The target is the NIF system FeS cluster assembly NifU N-terminal domain-containing protein from Verrucomicrobiota.

Target sequence: MTKDAYREILEFHAEHPQGSEPLEDHDCEGTYRSQKTGNHCSVRIKLADGAIERLSAEVKGSALARACASLMVSALVGVRMSEARKTALGVKSFLEAKDASDLPGELIVYRSILSFPERFDCALLAWRAFLESEGS

Starting minibinder sequence: MNREELKKEMEELIKEQEESVKKGKIANKKYIQFLLEYIRLFFAYEEVGEDDKELEDMVEDLQKDYKALRLIIKSQ

Computed backbone of the complex, before any changes:
Amino acid sequence: MTKDAYREILEFHAEHPQGSEPLEDHDCEGTYRSQKTGNHCSVRIKLADGAIERLSAEVKGSALARACASLMVSALVGVRMSEARKTALGVKSFLEAKDASDLPGELIVYRSILSFPERFDCALLAWRAFLESEGS
Amino acid sequence: MNREELKKEMEELIKEQEESVKKGKIANKKYIQFLLEYIRLFFAYEEVGEDDKELEDMVEDLQKDYKALRLIIKSQ
Repeated sequence: MTKDAYREILEFHAEHPQGSEPLEDHDCEGTYRSQKTGNHCSVRIKLADGAIERLSAEVKGSALARACASLMVSALVGVRMSEARKTALGVKSFLEAKDASDLPGELIVYRSILSFPERFDCALLAWRAFLESEGS
Repeated sequence: MNREELKKEMEELIKEQEESVKKGKIANKKYIQFLLEYIRLFFAYEEVGEDDKELEDMVEDLQKDYKALRLIIKSQ
């Protein structure tokens, strides 16, 4: 009964990707390349007082990878870096360990991905790039 | 969330969705907000019991309304 609603959120992010242009001015940068698919993501972060002021995720990959990167950007802008890392670890744990913890906001769509392990690589691409981030 | 709180929240969401359907217009951002609220309330409905007929009817109303809104958003 919620499957159409999850799909609509993912399609919106694929069609209107948040943070798709790389930041010129950033404090942190992380990259990740999937060896399974060759997909790639570069994340750039501008911080203000420990919170994410601006976030970009440049993705070369599938529509799902781009939609999930947009979801990440939307979820993390305005969030303190420490809480953003906890969210990223929570998303990984939700899929990889099937941890039933609640995911905030639009990230609830990850419930629709949980049953499709073949999609995890694309769905986690940007989160893995984010978790690789460090000062530039 | 208890059953009474859930019924109140579903009634409020149904009212808002029906106002948008009546206008025949909805912004993309507002449509996404309605989808998120529907998902949240549906999980609460799963928690409090799917054997409540009044709640079941409200879930059906919410589904009917967001499907009408989907048609509106795609026609804009």

All structures and binding changes described here are computed predictions, not experimental observations.

Problem: How does the replacement I39Y, in the binder's second helix, affect binding?

Solution: It is predicted to weaken binding. Ile39 sits against the target's Thr2, Ala5, Tyr6 and Ile108, whereas the mutant cannot be placed reliably on the target. A rigid aromatic ring is probably too bulky for this space, so isoleucine stays.

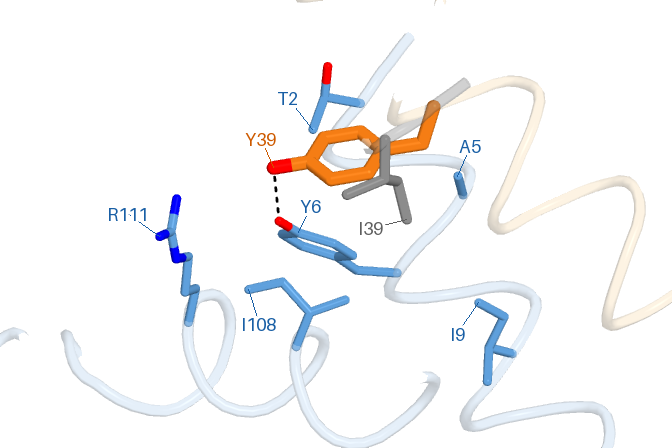
I39Y near target Thr2, Ala5, Tyr6 and Ile108, with the old side chain gray, the new one orange and target residues blue. Dashes in these pictures mark polar contacts in a single prediction; the description keeps to bonds found in a majority of the models.

Problem: What does Y31I, in the same helix, do?

Solution: Predicted binding is essentially unchanged. Tyr31 only grazes the target's Glu8, and isoleucine makes no lasting contact. The binder also adopts a different pose, which makes this a weak test of the position. Tyrosine is kept.

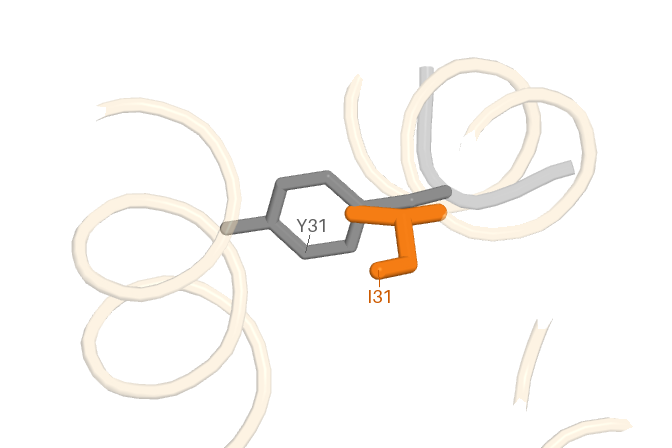
Y31I, with the old binder superimposed on the new pose and no target residue near enough to show.

Problem: How does the mutant F43D, also altered in helix 2, fare?

Solution: The modelled interaction gets stronger. Phe43 rests on the target's Ile108 and Arg111, while aspartate forms a salt bridge with Arg111. Pairing with that positive charge seems worth more than covering it with a ring. Elsewhere in the binder, Tyr66 gains contact with the target's Glu8 and Leu35 loses it. This mutant becomes the best design so far.

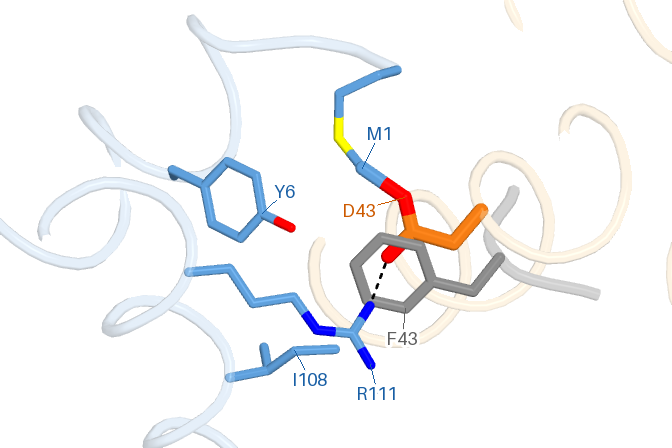
F43D with target Met1, Tyr6, Ile108 and Arg111.

Problem: With Asp43 in place, what is the effect of Y31R?

Solution: There is a large predicted loss. In the best design so far, Tyr31 lies against the target's Glu8 and hydrogen-bonds to it. Arginine could in principle pair with that glutamate, yet no dependable pose emerges. A nearby opposite charge is evidently no guarantee, and the replacement is dropped.

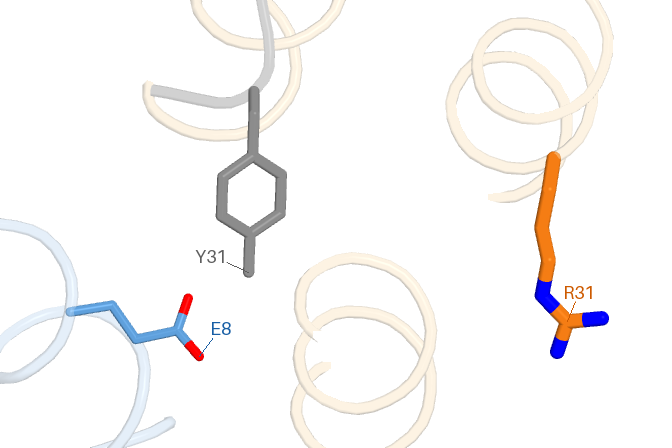
Y31R superimposed on the earlier design's pose, with target Glu8.

Problem: What follows from E46M, farther along helix 2?

Solution: The modelled interaction gets much weaker. Glu46 has no persistent contact with the target, yet the methionine mutant has no well-defined binding position. The contacts do not explain this, and glutamate remains.

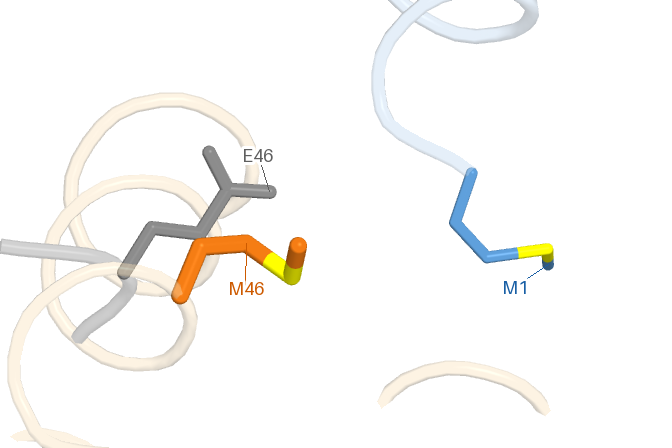
E46M with target Met1.

Problem: F42Y adds a hydroxyl to a ring in helix 2. What happens?

Solution: Predicted binding stays about level. Phe42 touches the target's Met1, whereas tyrosine touches Thr2. The binder's Tyr38 and Tyr66 pick up Met1, and Tyr66 leaves the target's Asp4. These shifts appear to cancel, so phenylalanine is retained.

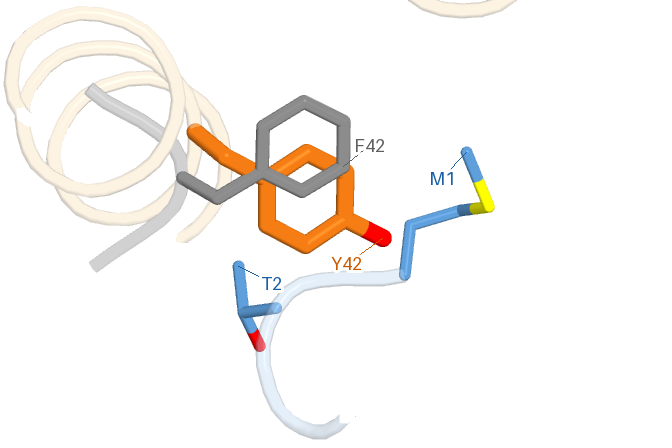
F42Y with target Met1 and Thr2.

Problem: How does L36D, in the middle of helix 2, change binding?

Solution: It is predicted to weaken binding greatly. Leu36 nestles against the target's Ile9, Gly105 and Glu106, while the mutant's placement is uncertain. Aspartate probably gives up nonpolar packing and also puts a negative charge close to Glu106. Leucine stays.

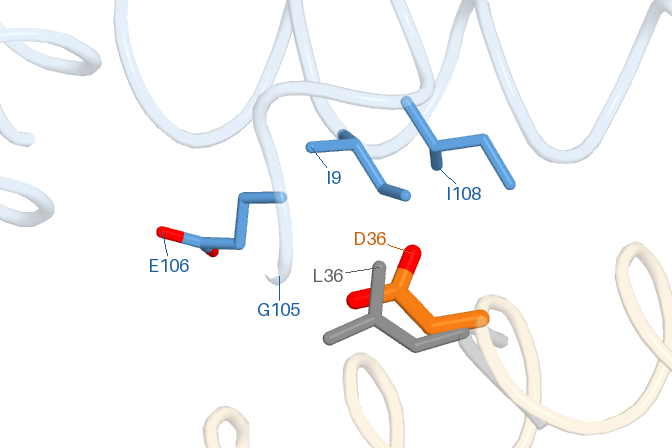
L36D superimposed on the earlier design's pose, with target Ile9, Gly105, Glu106 and Ile108.

Problem: Y66F removes a hydroxyl in the binder's third helix. What is the result?

Solution: The result is a large predicted loss. Tyr66 lies over the target's Asp4, Ala5 and Glu8 and hydrogen-bonds to the Ala5 backbone. Phenylalanine cannot make that bond, and the mutant lacks a reliable pose. This acidic patch seems to need a polar partner, and the replacement is discarded.

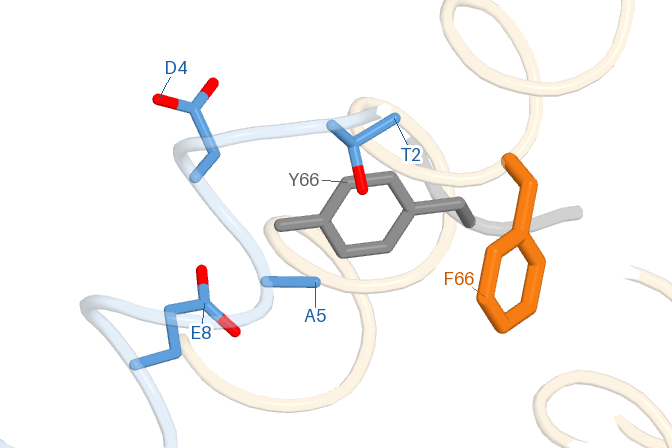
Y66F superimposed on the earlier design's pose, with target Thr2, Asp4, Ala5 and Glu8.

Problem: What does Y66R do at the same position?

Solution: It gives a predicted gain. Arginine trades tyrosine's packing and backbone hydrogen bond for a salt bridge with the target's Glu8. The binder's Arg70 switches its salt bridge from target Asp4 to Glu11, its Lys74 pairs with target Glu15, and its Leu35 regains Glu8. Helix 3 now matches a row of acids with positive charges, a likely source of the gain. This mutant becomes the best design so far.

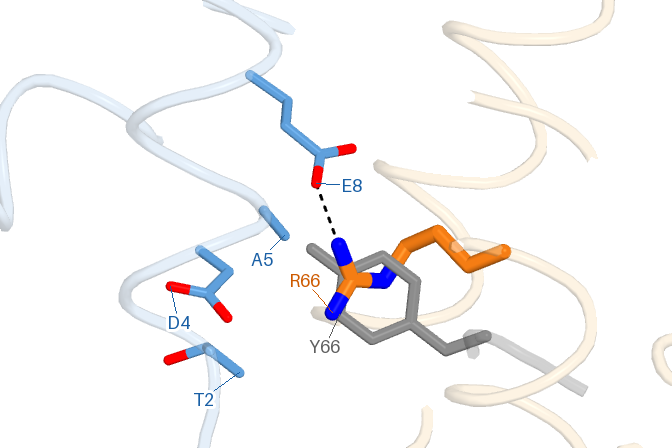
Y66R with target Thr2, Asp4, Ala5 and Glu8.

Problem: In the design carrying Asp43 and Arg66, how does L36R fare?

Solution: The modelled interaction becomes far weaker. Leu36 here contacts the target's Gly105 and Glu106. Arginine might complement Glu106, but the mutant finds no convincing pose. Since both charges fare badly, the position probably depends on leucine's compact nonpolar shape, which is kept.

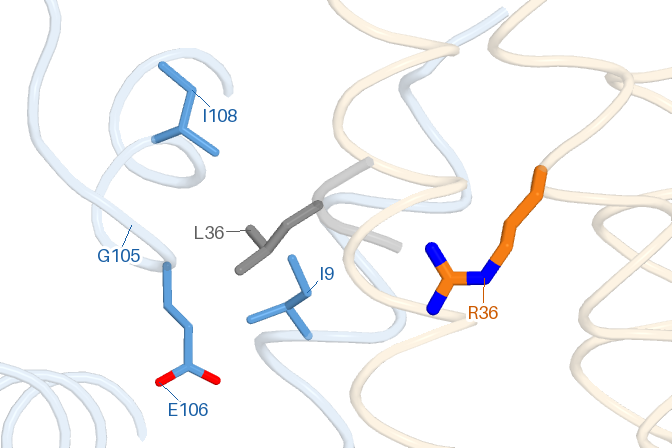
L36R superimposed on the earlier design's pose, with target Ile9, Gly105, Glu106 and Ile108.

Problem: What is the effect of N28K, early in helix 2?

Solution: There is no appreciable predicted change. Lysine leans on the target's Phe12 just as asparagine does, and the binder's Tyr31 adds contact with target Glu8. The new charge finds no partner, which may be why it brings no benefit. Asn28 remains.

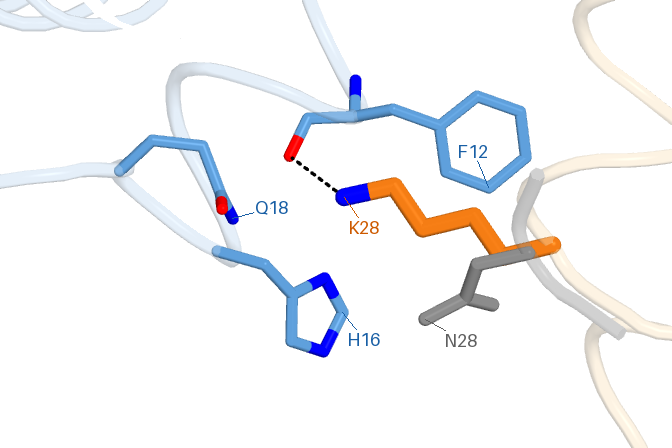
N28K with target Phe12, His16 and Gln18.

Problem: What happens when I39E puts an acid in helix 2?

Solution: It produces a predicted loss. Glutamate keeps the target's Ala5 and Tyr6 and hydrogen-bonds to the Ala5 backbone, but gives up isoleucine's contacts with Thr2 and Ile108. The binder's Tyr31, Leu36 and Arg66 gain some packing, while its Leu36 leaves target Gly105 and its Tyr38 loses target Thr2 and a hydrogen bond to the Met1 backbone. A charge probably suits this largely nonpolar site poorly, and isoleucine stays.

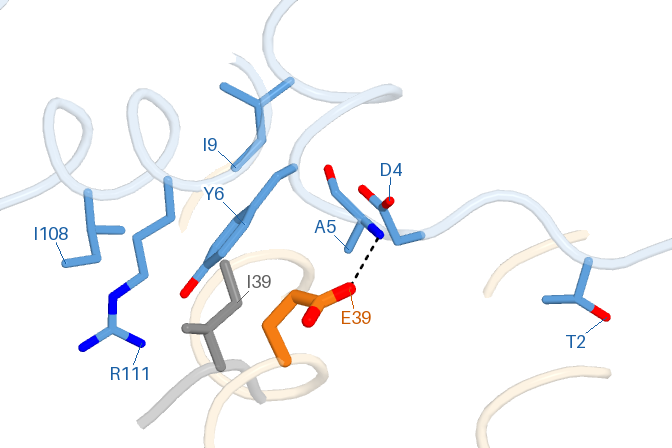
I39E with target Thr2, Ala5, Tyr6 and Ile108.

Problem: How does I39M compare with the best design so far?

Solution: The modelled interaction gets weaker. Methionine retains the target's Ala5, Tyr6 and Ile108 but not Thr2. The binder's Tyr31 and Tyr38 lose their hydrogen bonds to target Glu8 and the Met1 backbone, and its Leu35 leaves target Ala5. Together with the tyrosine and glutamate mutants, this suggests that isoleucine's branched shape matters as well as its hydrophobicity. It is kept.

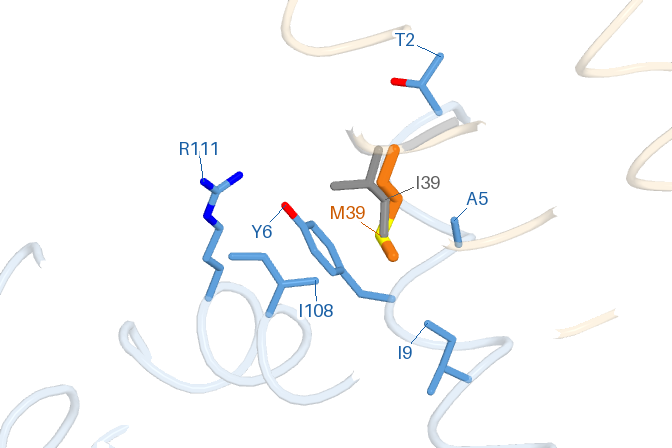
I39M with target Thr2, Ala5, Tyr6 and Ile108.

Problem: What does Y38T, at the neighboring position, do?

Solution: A large loss is predicted. Tyr38 touches the target's Thr2 and hydrogen-bonds to the Met1 backbone, whereas the mutant cannot be positioned with confidence. Threonine also has a hydroxyl but is probably too short to reach. Tyrosine stays.

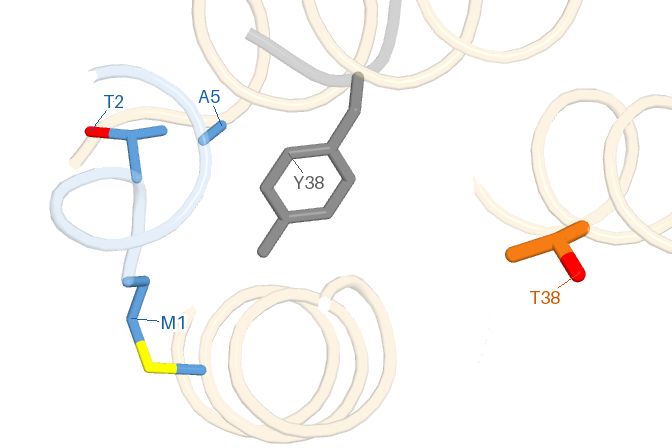
Y38T superimposed on the earlier design's pose, with target Met1, Thr2 and Ala5.

Problem: How does Q63V, in helix 3, affect binding?

Solution: It is predicted to weaken binding sharply. Gln63 only brushes the target's Met1, too little to explain why the mutant has no reliable pose. Valine's low helix propensity could contribute. The replacement is dropped.

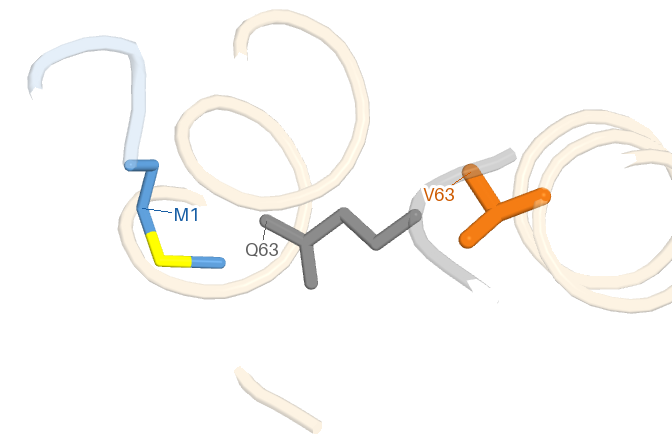
Q63V superimposed on the earlier design's pose, with target Met1.

Problem: What does Q63E do at the same position?

Solution: It brings a large predicted gain. In place of glutamine's faint contact with target Met1, glutamate lies near the target's Asp4, a like charge that cannot explain the improvement. The effect may be indirect, since the binder's Arg66 now packs against Asp4 and forms a salt bridge with it. The binder's Tyr31 also exchanges its hydrogen bond to target Glu8 for contact with Phe12, and its Tyr38 leaves target Thr2. This mutant becomes the best design so far.

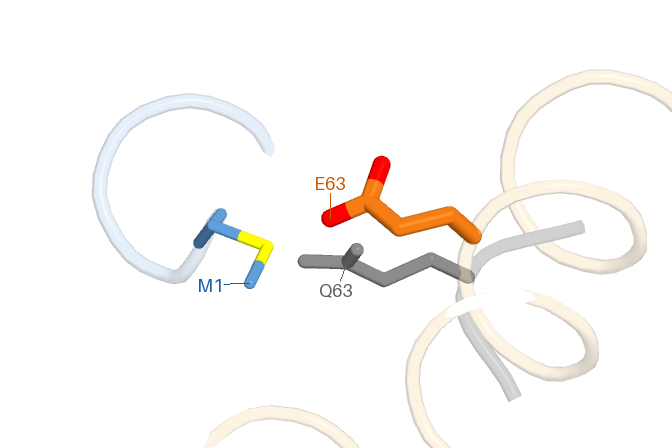
Q63E with target Met1.

Problem: With Glu63 added, how does L36N, in helix 2, fare?

Solution: The modelled interaction gets much weaker. Asparagine keeps leucine's contact with the target's Glu106 but loses Gly105, and the binder's Leu35 and Arg66 lose packing against target Ala5 and Asp4, respectively. Even a neutral polar group seems a poor substitute for leucine's nonpolar surface, so Leu36 remains.

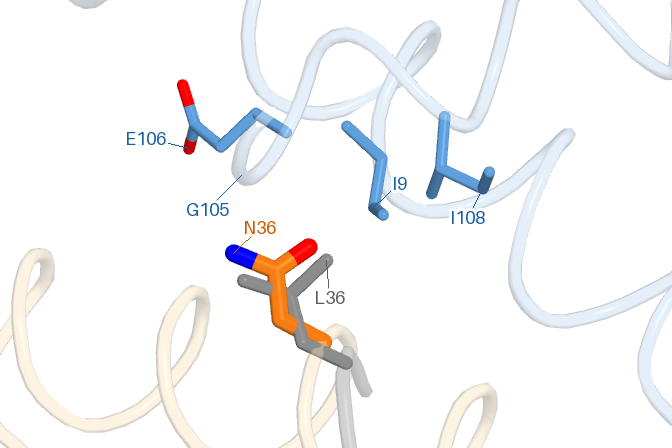
L36N with target Ile9, Gly105, Glu106 and Ile108.

Problem: What does Y31R do in the design that now includes Arg66 and Glu63?

Solution: It again causes a large predicted loss. Tyr31 now rests on the target's Phe12, and the mutant has no trustworthy pose. Because isoleucine is tolerated in the starting design, albeit in another pose, arginine's charge or length may matter more than the missing ring. Tyrosine stays.

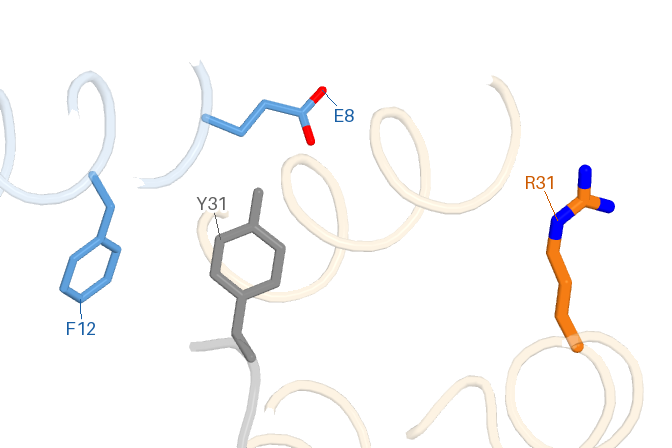
Y31R superimposed on the earlier design's pose, with target Glu8 and Phe12.

Problem: What is the effect of V59I, in helix 3?

Solution: Predicted binding hardly changes. Neither valine nor isoleucine keeps a steady hold on the target, so the extra carbon probably has little to act on. Valine is retained.

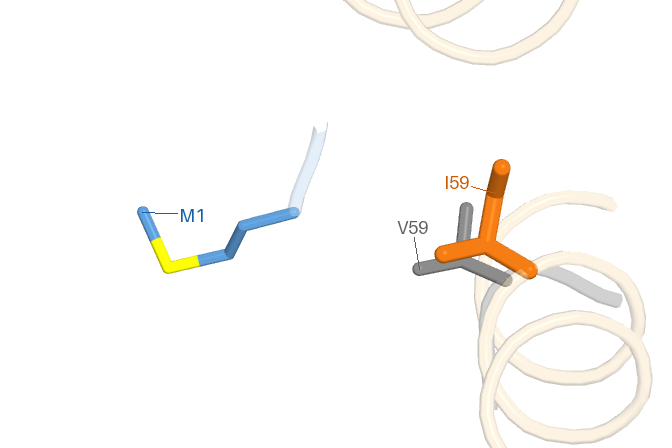
V59I with target Met1.

The best design overall carries F43D, Y66R and Q63E. It has a confidently modelled interface and is predicted to bind much more strongly than the starting design.

Final sequence: MNREELKKEMEELIKEQEESVKKGKIANKKYIQFLLEYIRLFDAYEEVGEDDKELEDMVEDLEKDRKALRLIIKSQ

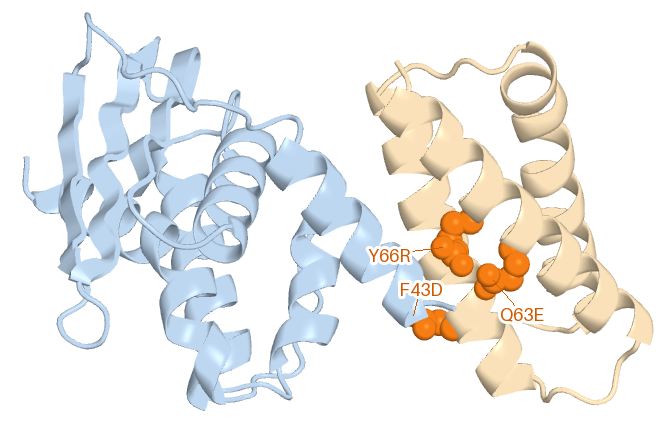
The final complex, with the target pale blue, the binder pale orange and side chains that differ from the start as orange spheres.

The predictions favor a nonpolar center on binder helix 2, bordered by complementary charges. Ile39 fits against the target's Ala5, Tyr6 and Ile108, and Leu36 against Gly105 and Glu106. The binder's Tyr38 appears to need its long aromatic side chain to reach the target's N-terminus, while position 42 accepts phenylalanine or tyrosine. Binder residues Asn28, Tyr31, Ile32 and Ile73 gather around target Phe12, and Leu35 covers target Ala5, Glu8 and Ile9, though Ile32, Leu35 and Ile73 are untested.

Around this center, the predictions favor an acid at binder position 43 opposite target Arg111, and positive residues on helix 3 facing the target's acids: Arg66 for Asp4 and Glu8, Arg70 for Glu11, and Lys74 for Glu11 and Glu15. Glutamate is favored at binder position 63, possibly through an indirect effect.

In the binder, the predictions argue against charged or polar residues at 36, an aromatic, acidic or unbranched substitute at 39, a short side chain at 38, arginine at 31 and phenylalanine at 66. They also disfavor methionine at 46 and valine at 63, showing that positions with little direct contact are not necessarily free to change.